Target, an HTH asnC-type domain-containing protein: MEGAVVQLDDIDWALLDELQRDGRAGFRELGRRVGLSAPAVTARVRRLEAAGIITGYRAVLEPGALGLPVLAFVRVSGAGGMEADAEFMGVAGSIPEIREVHRVTGAETYVMRVQVKTVQDLERVLRPLWRYGDTVTGVVMSMPIADRPITREMVG

Starting minibinder, 65 residues: HEVKFIVPAGELTEEEIELLKELVAAFVDSVDKVVILNLTKEDIEILKQELGDKYGDKLEFREKQ

Computed backbone of the complex, before any changes:
């Protein structure tokens, strides 16, 4: 029902903090840190998963080490209506270098996260999309803050 | 068809200038115009010196609004 809110206590947040930093952390070690047995940690983590708070665990890769050093955020100006948007999404979805597409408010309808080997590959990736709108591209030069954990402070 | 690149204003480093030169070279033959946005007057002067008239009307610099 719409009125239900998942309540997280101090131990839940301590586990979330630890798991966001190291998703392979051992549950016995986590239990020692928060004052719980390993089975009790397991039960809490499974509850957080079942509640949809923890949605998965994945290896995090370094694209530069895999020969993909160029990261760009590409904005695409509004296309010509719902049919053009659907076609755009089909084409963008077929291009693996386009890792994220966000439909956003404002003059540019889409913001895309694009990861490629070279600047020339960026041109190749964007060319099939130009019929849907002009692009504004920002190539990422550095990431002084990247992918920090979600904290209890943010929730208030 | 135009492509636009947006850069940080007023702090173009040598690395950023070289990246912009590489971006222009990669895109200029595929489009009618390449536009570099968010430049200061000083950065435009630097880029004009670095790129000269090499690309003619296909390259445009726009000052920060």
């Amino acid at each position: 029902m719409e009125g239900a809110v998942v309540q997280l206590d101090d131990i839940d947040w301590a586990l979330l903090d630890e798991l966001q930093r190291d998703g392979r952390a051992g549950f016995r070690e986590l239990g020692r840190r928060v004052g719980l047995s390993a089975p009790a940690v397991t039960a809490r983590v499974r509850r957080l998963e079942a509640a949809g708070i923890i949605t998965g665990y994945r290896a995090v890769l370094e694209p530069g080490a895999l020969g993909l050093p160029v990261l760009a955020f590409v904005r695409v100006s509004g296309a010509g209506g719902m049919e053009a948007d659907a076609e755009f999404m089909g084409v963008a979805g077929s291009i693996p270098e386009i890792r994220e597409v966000h439909r956003v408010t404002g003059a540019e309808t889409y913001v895309m996260r694009v990861q490629v080997k070279t600047v020339q590959d960026l041109e190749r990736v964007l060319r099939p999309l130009w019929r849907y709108g002009d692009t504004v591209t920002g190539v990422v030069m550095s990431m002084p803050i990247a992918d920090r954990p979600i904290t209890r402070e943010m929730v208030g | 068809h135009e492509v636009k690149f947006i850069v940080p204003a007023g702090e173009l480093t040598e690395e950023e200038i070289e990246l912009l030169k590489e971006l222009v070279a990669a895109f200029v033959d595929s489009v009618d115009k390449v536009v570099i946005l968010n430049l200061t007057k000083e950065d435009i002067e630097i880029l004009k010196q670095e790129l000269g008239d090499k690309y003619g009307d296909k390259l445009e610099f726009r000052e920060k609004q």

The site combines a target strand carrying T135, V136, T137 and V139, flanked by loop residues D134 and M141, with a helical surface spanning V119 to W130. The binder's first strand pairs with the target strand through backbone hydrogen bonds, while its first helix lies against the helical surface, V139 and M141.

All structures and binding changes here are computed predictions, not experimental observations. Each candidate is compared with the parent sequence, the best design so far.

## Candidate 1

Is the interaction with the target likely to be reinforced by E2H?

Prediction: No, it is likely left as is, and the parent sequence stays. Histidine at this binder loop position removes a negative charge near target D134 and forms a backbone hydrogen bond with it. Binder H1 loses its own bond to D134, which may cancel any benefit.

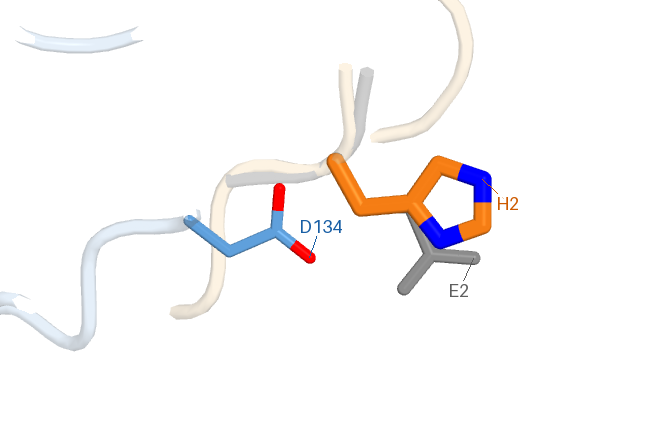
E2H beside target D134, with the old side chain gray, the new one orange and target residues blue. The close-ups each come from a single predicted structure, whose polar contacts are dashed; the discussion ignores those that don't recur across predictions.

## Candidate 2

Could you tell me whether F5Y improves affinity for the target?

Prediction: No, modelled affinity drops, so F5 stays. Either ring rests on target T137 from the binder's first strand, and tyrosine's hydroxyl gains no target partner. Contacts with target D134 and M141 shift elsewhere but do not clearly explain the drop.

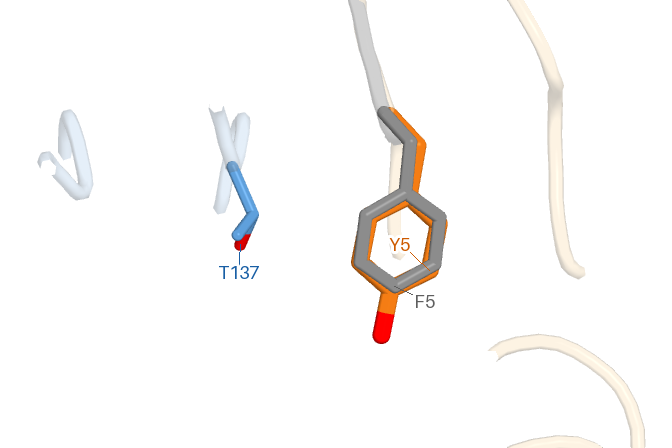
F5Y beside target T137.

## Candidate 3

Are P8E and E11P together likely to hurt the interaction?

Prediction: No, they should actually help, and both enter the parent sequence. Binder strand residue P8 has no stable target contact, whereas E8 forms a salt bridge with target R75, touches V136 and makes a backbone hydrogen bond with T137. Glutamate supplies both a complementary charge and the backbone NH that proline lacks. Loop position 11 makes no lasting contact either way, so P8E is the likelier contributor, though neither substitution is tested alone.

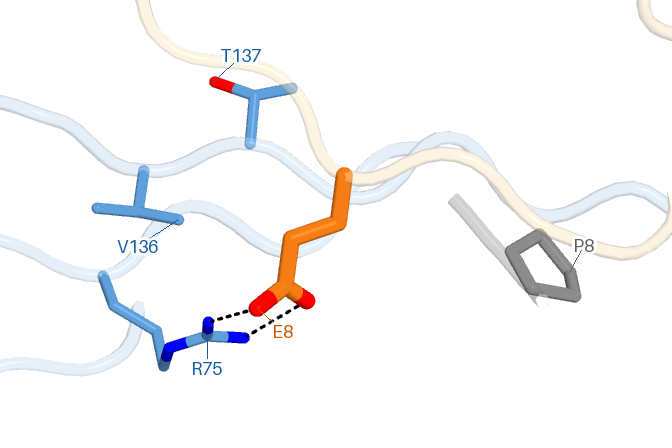
P8E with target R75, V136 and T137, the old binder overlaid on the new pose.

## Candidate 4

Does I6R give the target a stronger partner than the parent sequence?

Prediction: No, a weaker one is expected, so I6 stays. This binder strand position keeps its backbone bond to target T137 but loses contact with V136. Branched, nonpolar isoleucine probably covers that valine better than flexible, charged arginine does.

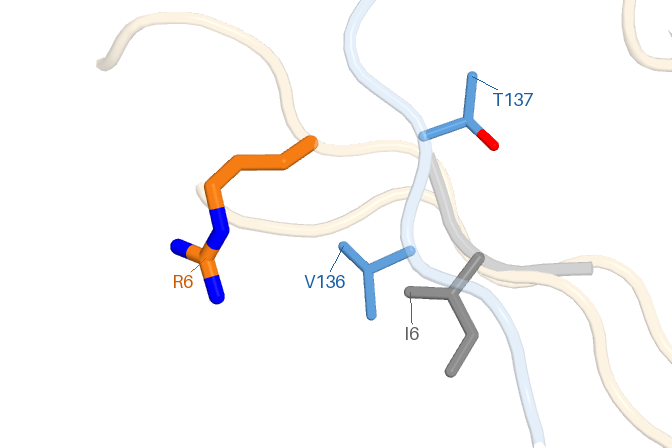
I6R with target V136 and T137, the old binder overlaid on the new pose.

## Candidate 5

Does E16V weaken the interaction between binder and target?

Prediction: No, the modelled interaction tightens, and V16 joins the parent sequence. In the binder's first helix, E16 only grazes target M141, while valine settles against it. A nonpolar neighbour plausibly suits methionine well enough to outweigh the lost contact between binder L23 and target V139.

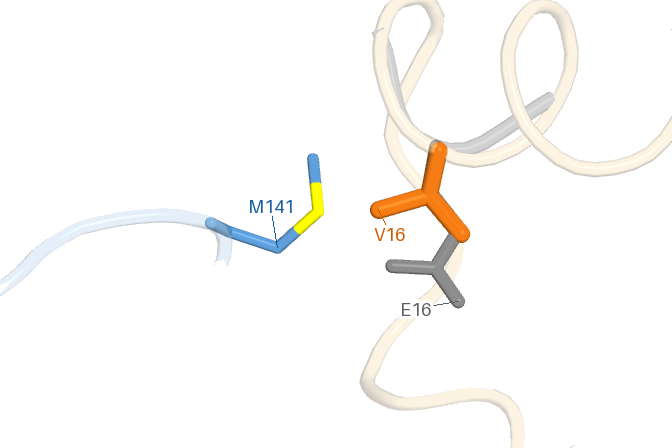
E16V beside target M141.

## Candidate 6

What is your verdict on E8Q with F27W: a help, a hindrance, or neither?

Prediction: A major hindrance to computed binding, and neither is kept. Binder Q8 retains the backbone bond to target T137 but loses the R75 salt bridge and V136 contact. In the binder's first helix, W27 touches target L122, E123, L126 and W130 as F27 does, adding a hydrogen bond to the V119 backbone. However, binder A26 and S30 lose packing against target V119 and E123, respectively. Lost charge, added bulk or both could be responsible.

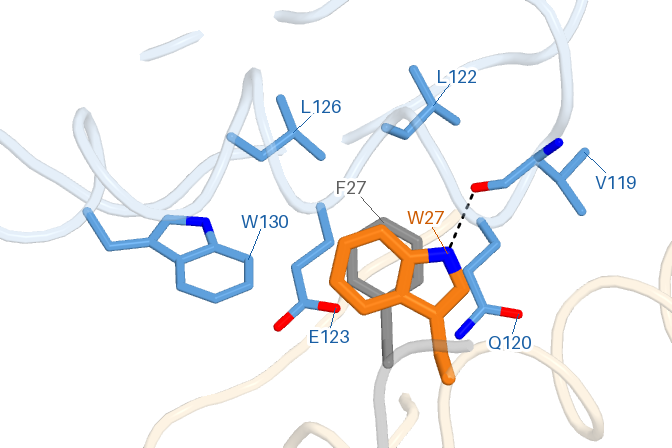
F27W among target V119, Q120, L122, E123, L126 and W130.

## Candidate 7

Is the interaction likely to be reinforced by F27R?

Prediction: No, it is likely undermined severely, so F27 stays. Binder F27 nestles among target L122, E123, L126 and W130, but the arginine variant cannot be placed reliably, leaving its contacts unknown. Burying a charge in this largely nonpolar patch is probably costly.

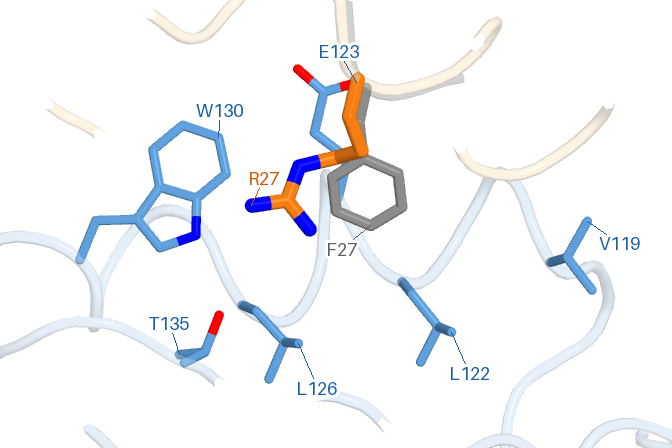
F27R with target V119, L122, E123, L126, W130 and T135.

## Candidate 8

Could you tell me whether I6R improves affinity now that the parent sequence carries V16?

Prediction: No, predicted affinity drops sharply, and I6 stays. Arginine preserves the backbone bond to target T137 but gives up isoleucine's contacts with D134 and V136. Binder F5 also loses target L126 and W130, suggesting that the disturbance spreads along the strand.

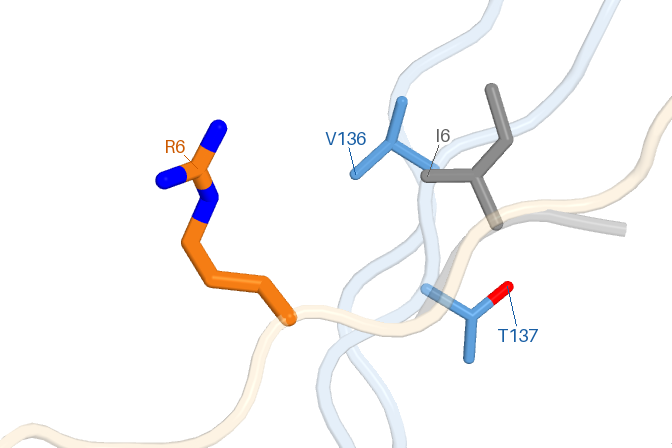
I6R with target V136 and T137, the old binder overlaid on the new pose.

## Candidate 9

Is I6R combined with V24A likely to hurt the interaction?

Prediction: Yes, it likely hurts a great deal, and both are discarded. Binder positions 5 and 6 lose the same contacts as with I6R alone, and E8 loses its salt bridge to target R75, although binder H1 and K4 gain contacts. Position 24, in the first helix, has no stable target contact with either side chain. Given its effect alone, I6R is the probable cause.

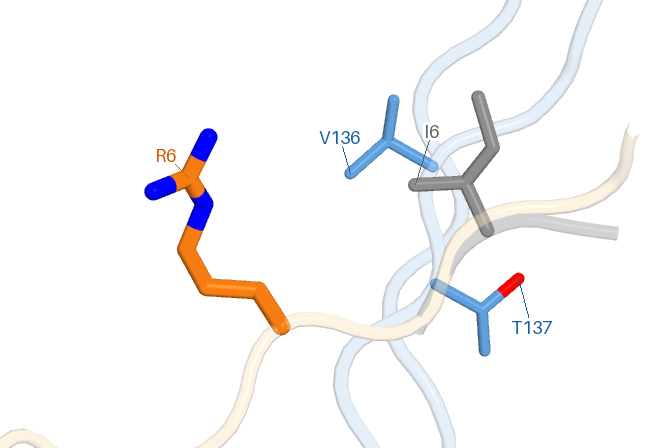
I6R near target V136 and T137, the old binder overlaid on the new pose.

## Candidate 10

Could you check whether E14P gives the target a stronger partner?

Prediction: No, a roughly equivalent one is expected, and the parent sequence stays. Neither residue engages the target from this spot in the binder's first helix. Proline often disrupts helices but may be tolerated here, near the start of one.

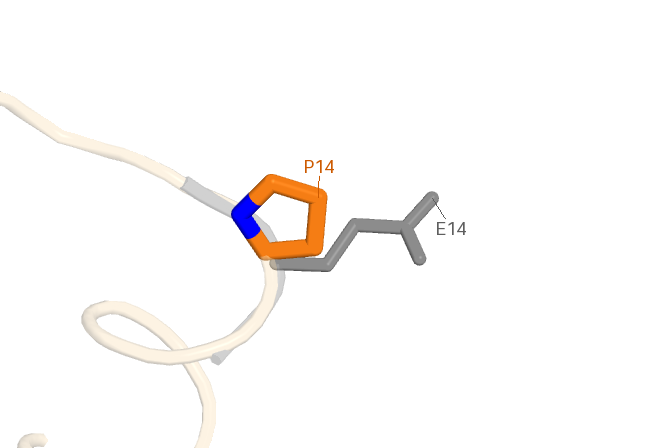
E14P, with no target residue close enough to draw.

## Candidate 11

Does F5H weaken the interaction between binder and target?

Prediction: Yes, it weakens the modelled interaction, so F5 stays. In this parent sequence, binder F5 touches target L126, W130 and T137, linking the helical and strand parts of the site. The smaller, more polar histidine trades those contacts for a hydrogen bond to target T135, apparently a poor exchange.

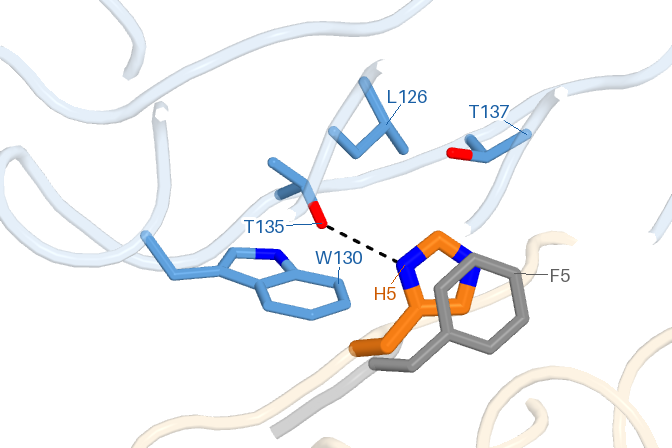
F5H with target L126, W130, T135 and T137.

## Candidate 12

Is E22Q a help, a hindrance, or neither for binding?

Prediction: Neither, really, for computed binding, and E22 stays. From the binder's first helix, glutamate rests against target V119, while glutamine only brushes it. Neither the charge nor the closeness of this contact seems to matter much.

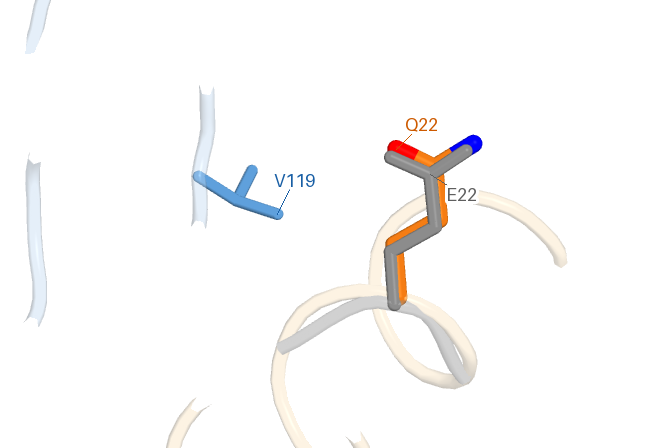
E22Q beside target V119.

## Candidate 13

Is the interaction likely to be reinforced by E8A with L19M?

Prediction: No, it is likely undermined badly, and neither is kept. Binder A8 loses glutamate's contacts with target R75, V136 and T137. In the binder's first helix, M19 covers target V139 and M141 as leucine does. The contacts point toward E8A, but the pair does not separate the two effects.

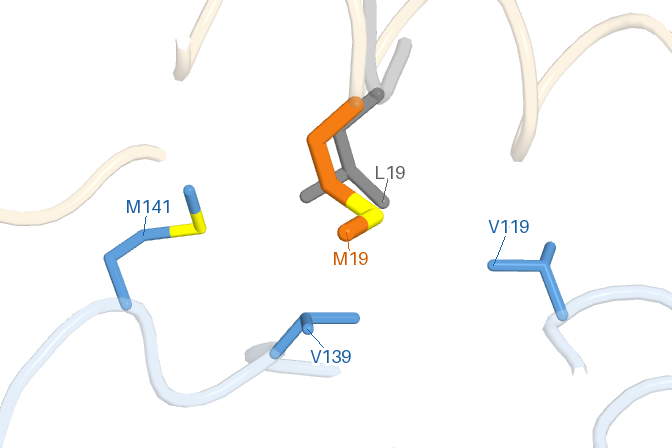
L19M with target V119, V139 and M141.

## Candidate 14

Would you say that I6Y improves affinity for the target?

Prediction: No, predicted affinity is about steady, and I6 stays. Tyrosine preserves the contacts with target D134, V136 and T137, adding packing and a backbone hydrogen bond at T135. Binder F5 loses target W130, perhaps offsetting that gain. A large side chain thus seems acceptable here if it still covers V136.

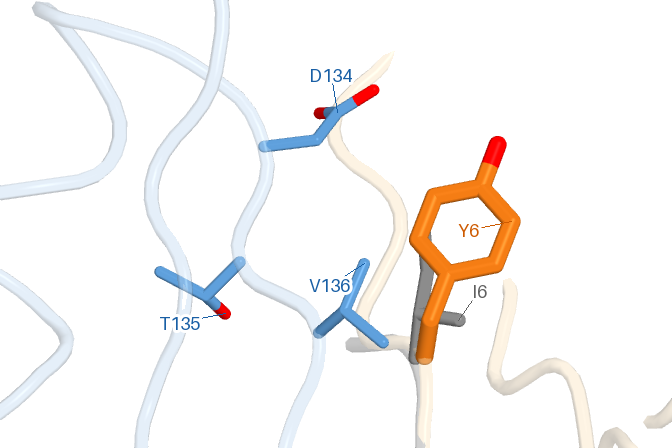
I6Y with target D134, T135 and V136.

## Candidate 15

Could you let me know whether I6D is likely to hurt the interaction?

Prediction: Yes, it likely hurts severely, so I6 stays. Aspartate keeps the backbone bond to target T137 and forms a salt bridge with R75, but no longer touches D134 or V136. Meanwhile, binder E8 loses its own bridge to R75, and F5 loses target L126 and W130. The charge pair seems merely to move, at the expense of nonpolar packing.

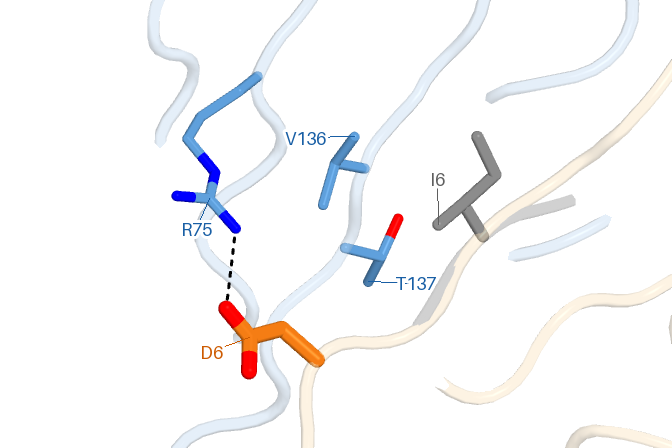
I6D with target R75, V136 and T137, the old binder overlaid on the new pose.

## Candidate 16

Do V24A and L51F give the target a stronger partner than the parent sequence?

Prediction: No, a comparable one is expected, and neither is kept. These positions, in the binder's first and second helices, have no lasting target contact before or after substitution, which fits the lack of change.

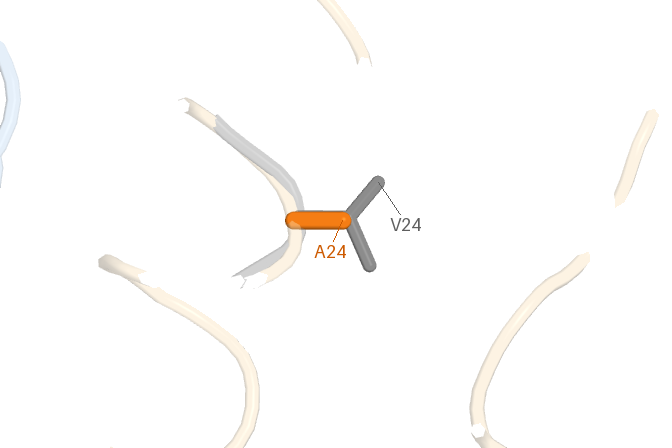
V24A, with no target residue close enough to draw.

## The resulting design

The best design is candidate 5, carrying P8E, E11P and E16V. It is predicted to bind far better than the starting binder, and its interface is modelled with confidence.

Final sequence: HEVKFIVEAGPLTEEVIELLKELVAAFVDSVDKVVILNLTKEDIEILKQELGDKYGDKLEFREKQ

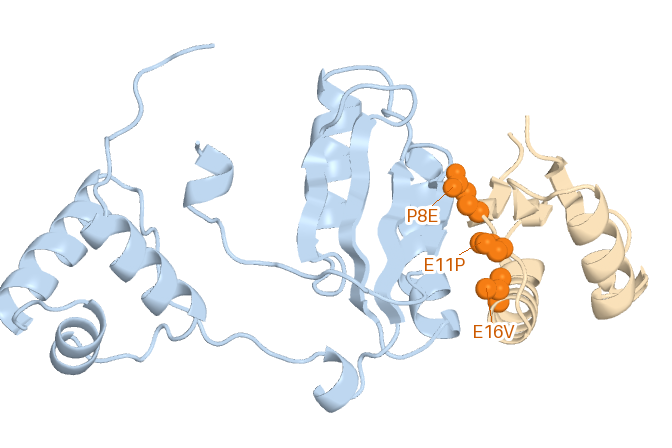
The final complex, with the target pale blue, the binder pale orange and side chains that differ from the start as orange spheres.

The predictions favor a binder strand that pairs with the target backbone at T137. Along it, they favor phenylalanine at position 5 to reach target L126 and W130, isoleucine or tyrosine at 6 to cover V136, and glutamate at 8 to meet R75, though position 8 is only ever changed alongside another.

On the binder's first helix, they favor nonpolar valine at 16 against target M141 and phenylalanine at 27 among L122, L126 and W130, with binder L19 covering V139 and M141. The substitutions tried at binder positions 2, 14 and 22, and at 24 and 51 together, make little predicted difference.

The predictions argue against arginine or aspartate at 6, arginine at 27 and more polar rings at 5. On this target, a new hydrogen bond or salt bridge does not appear to repay the loss of nonpolar packing at positions 5 and 6.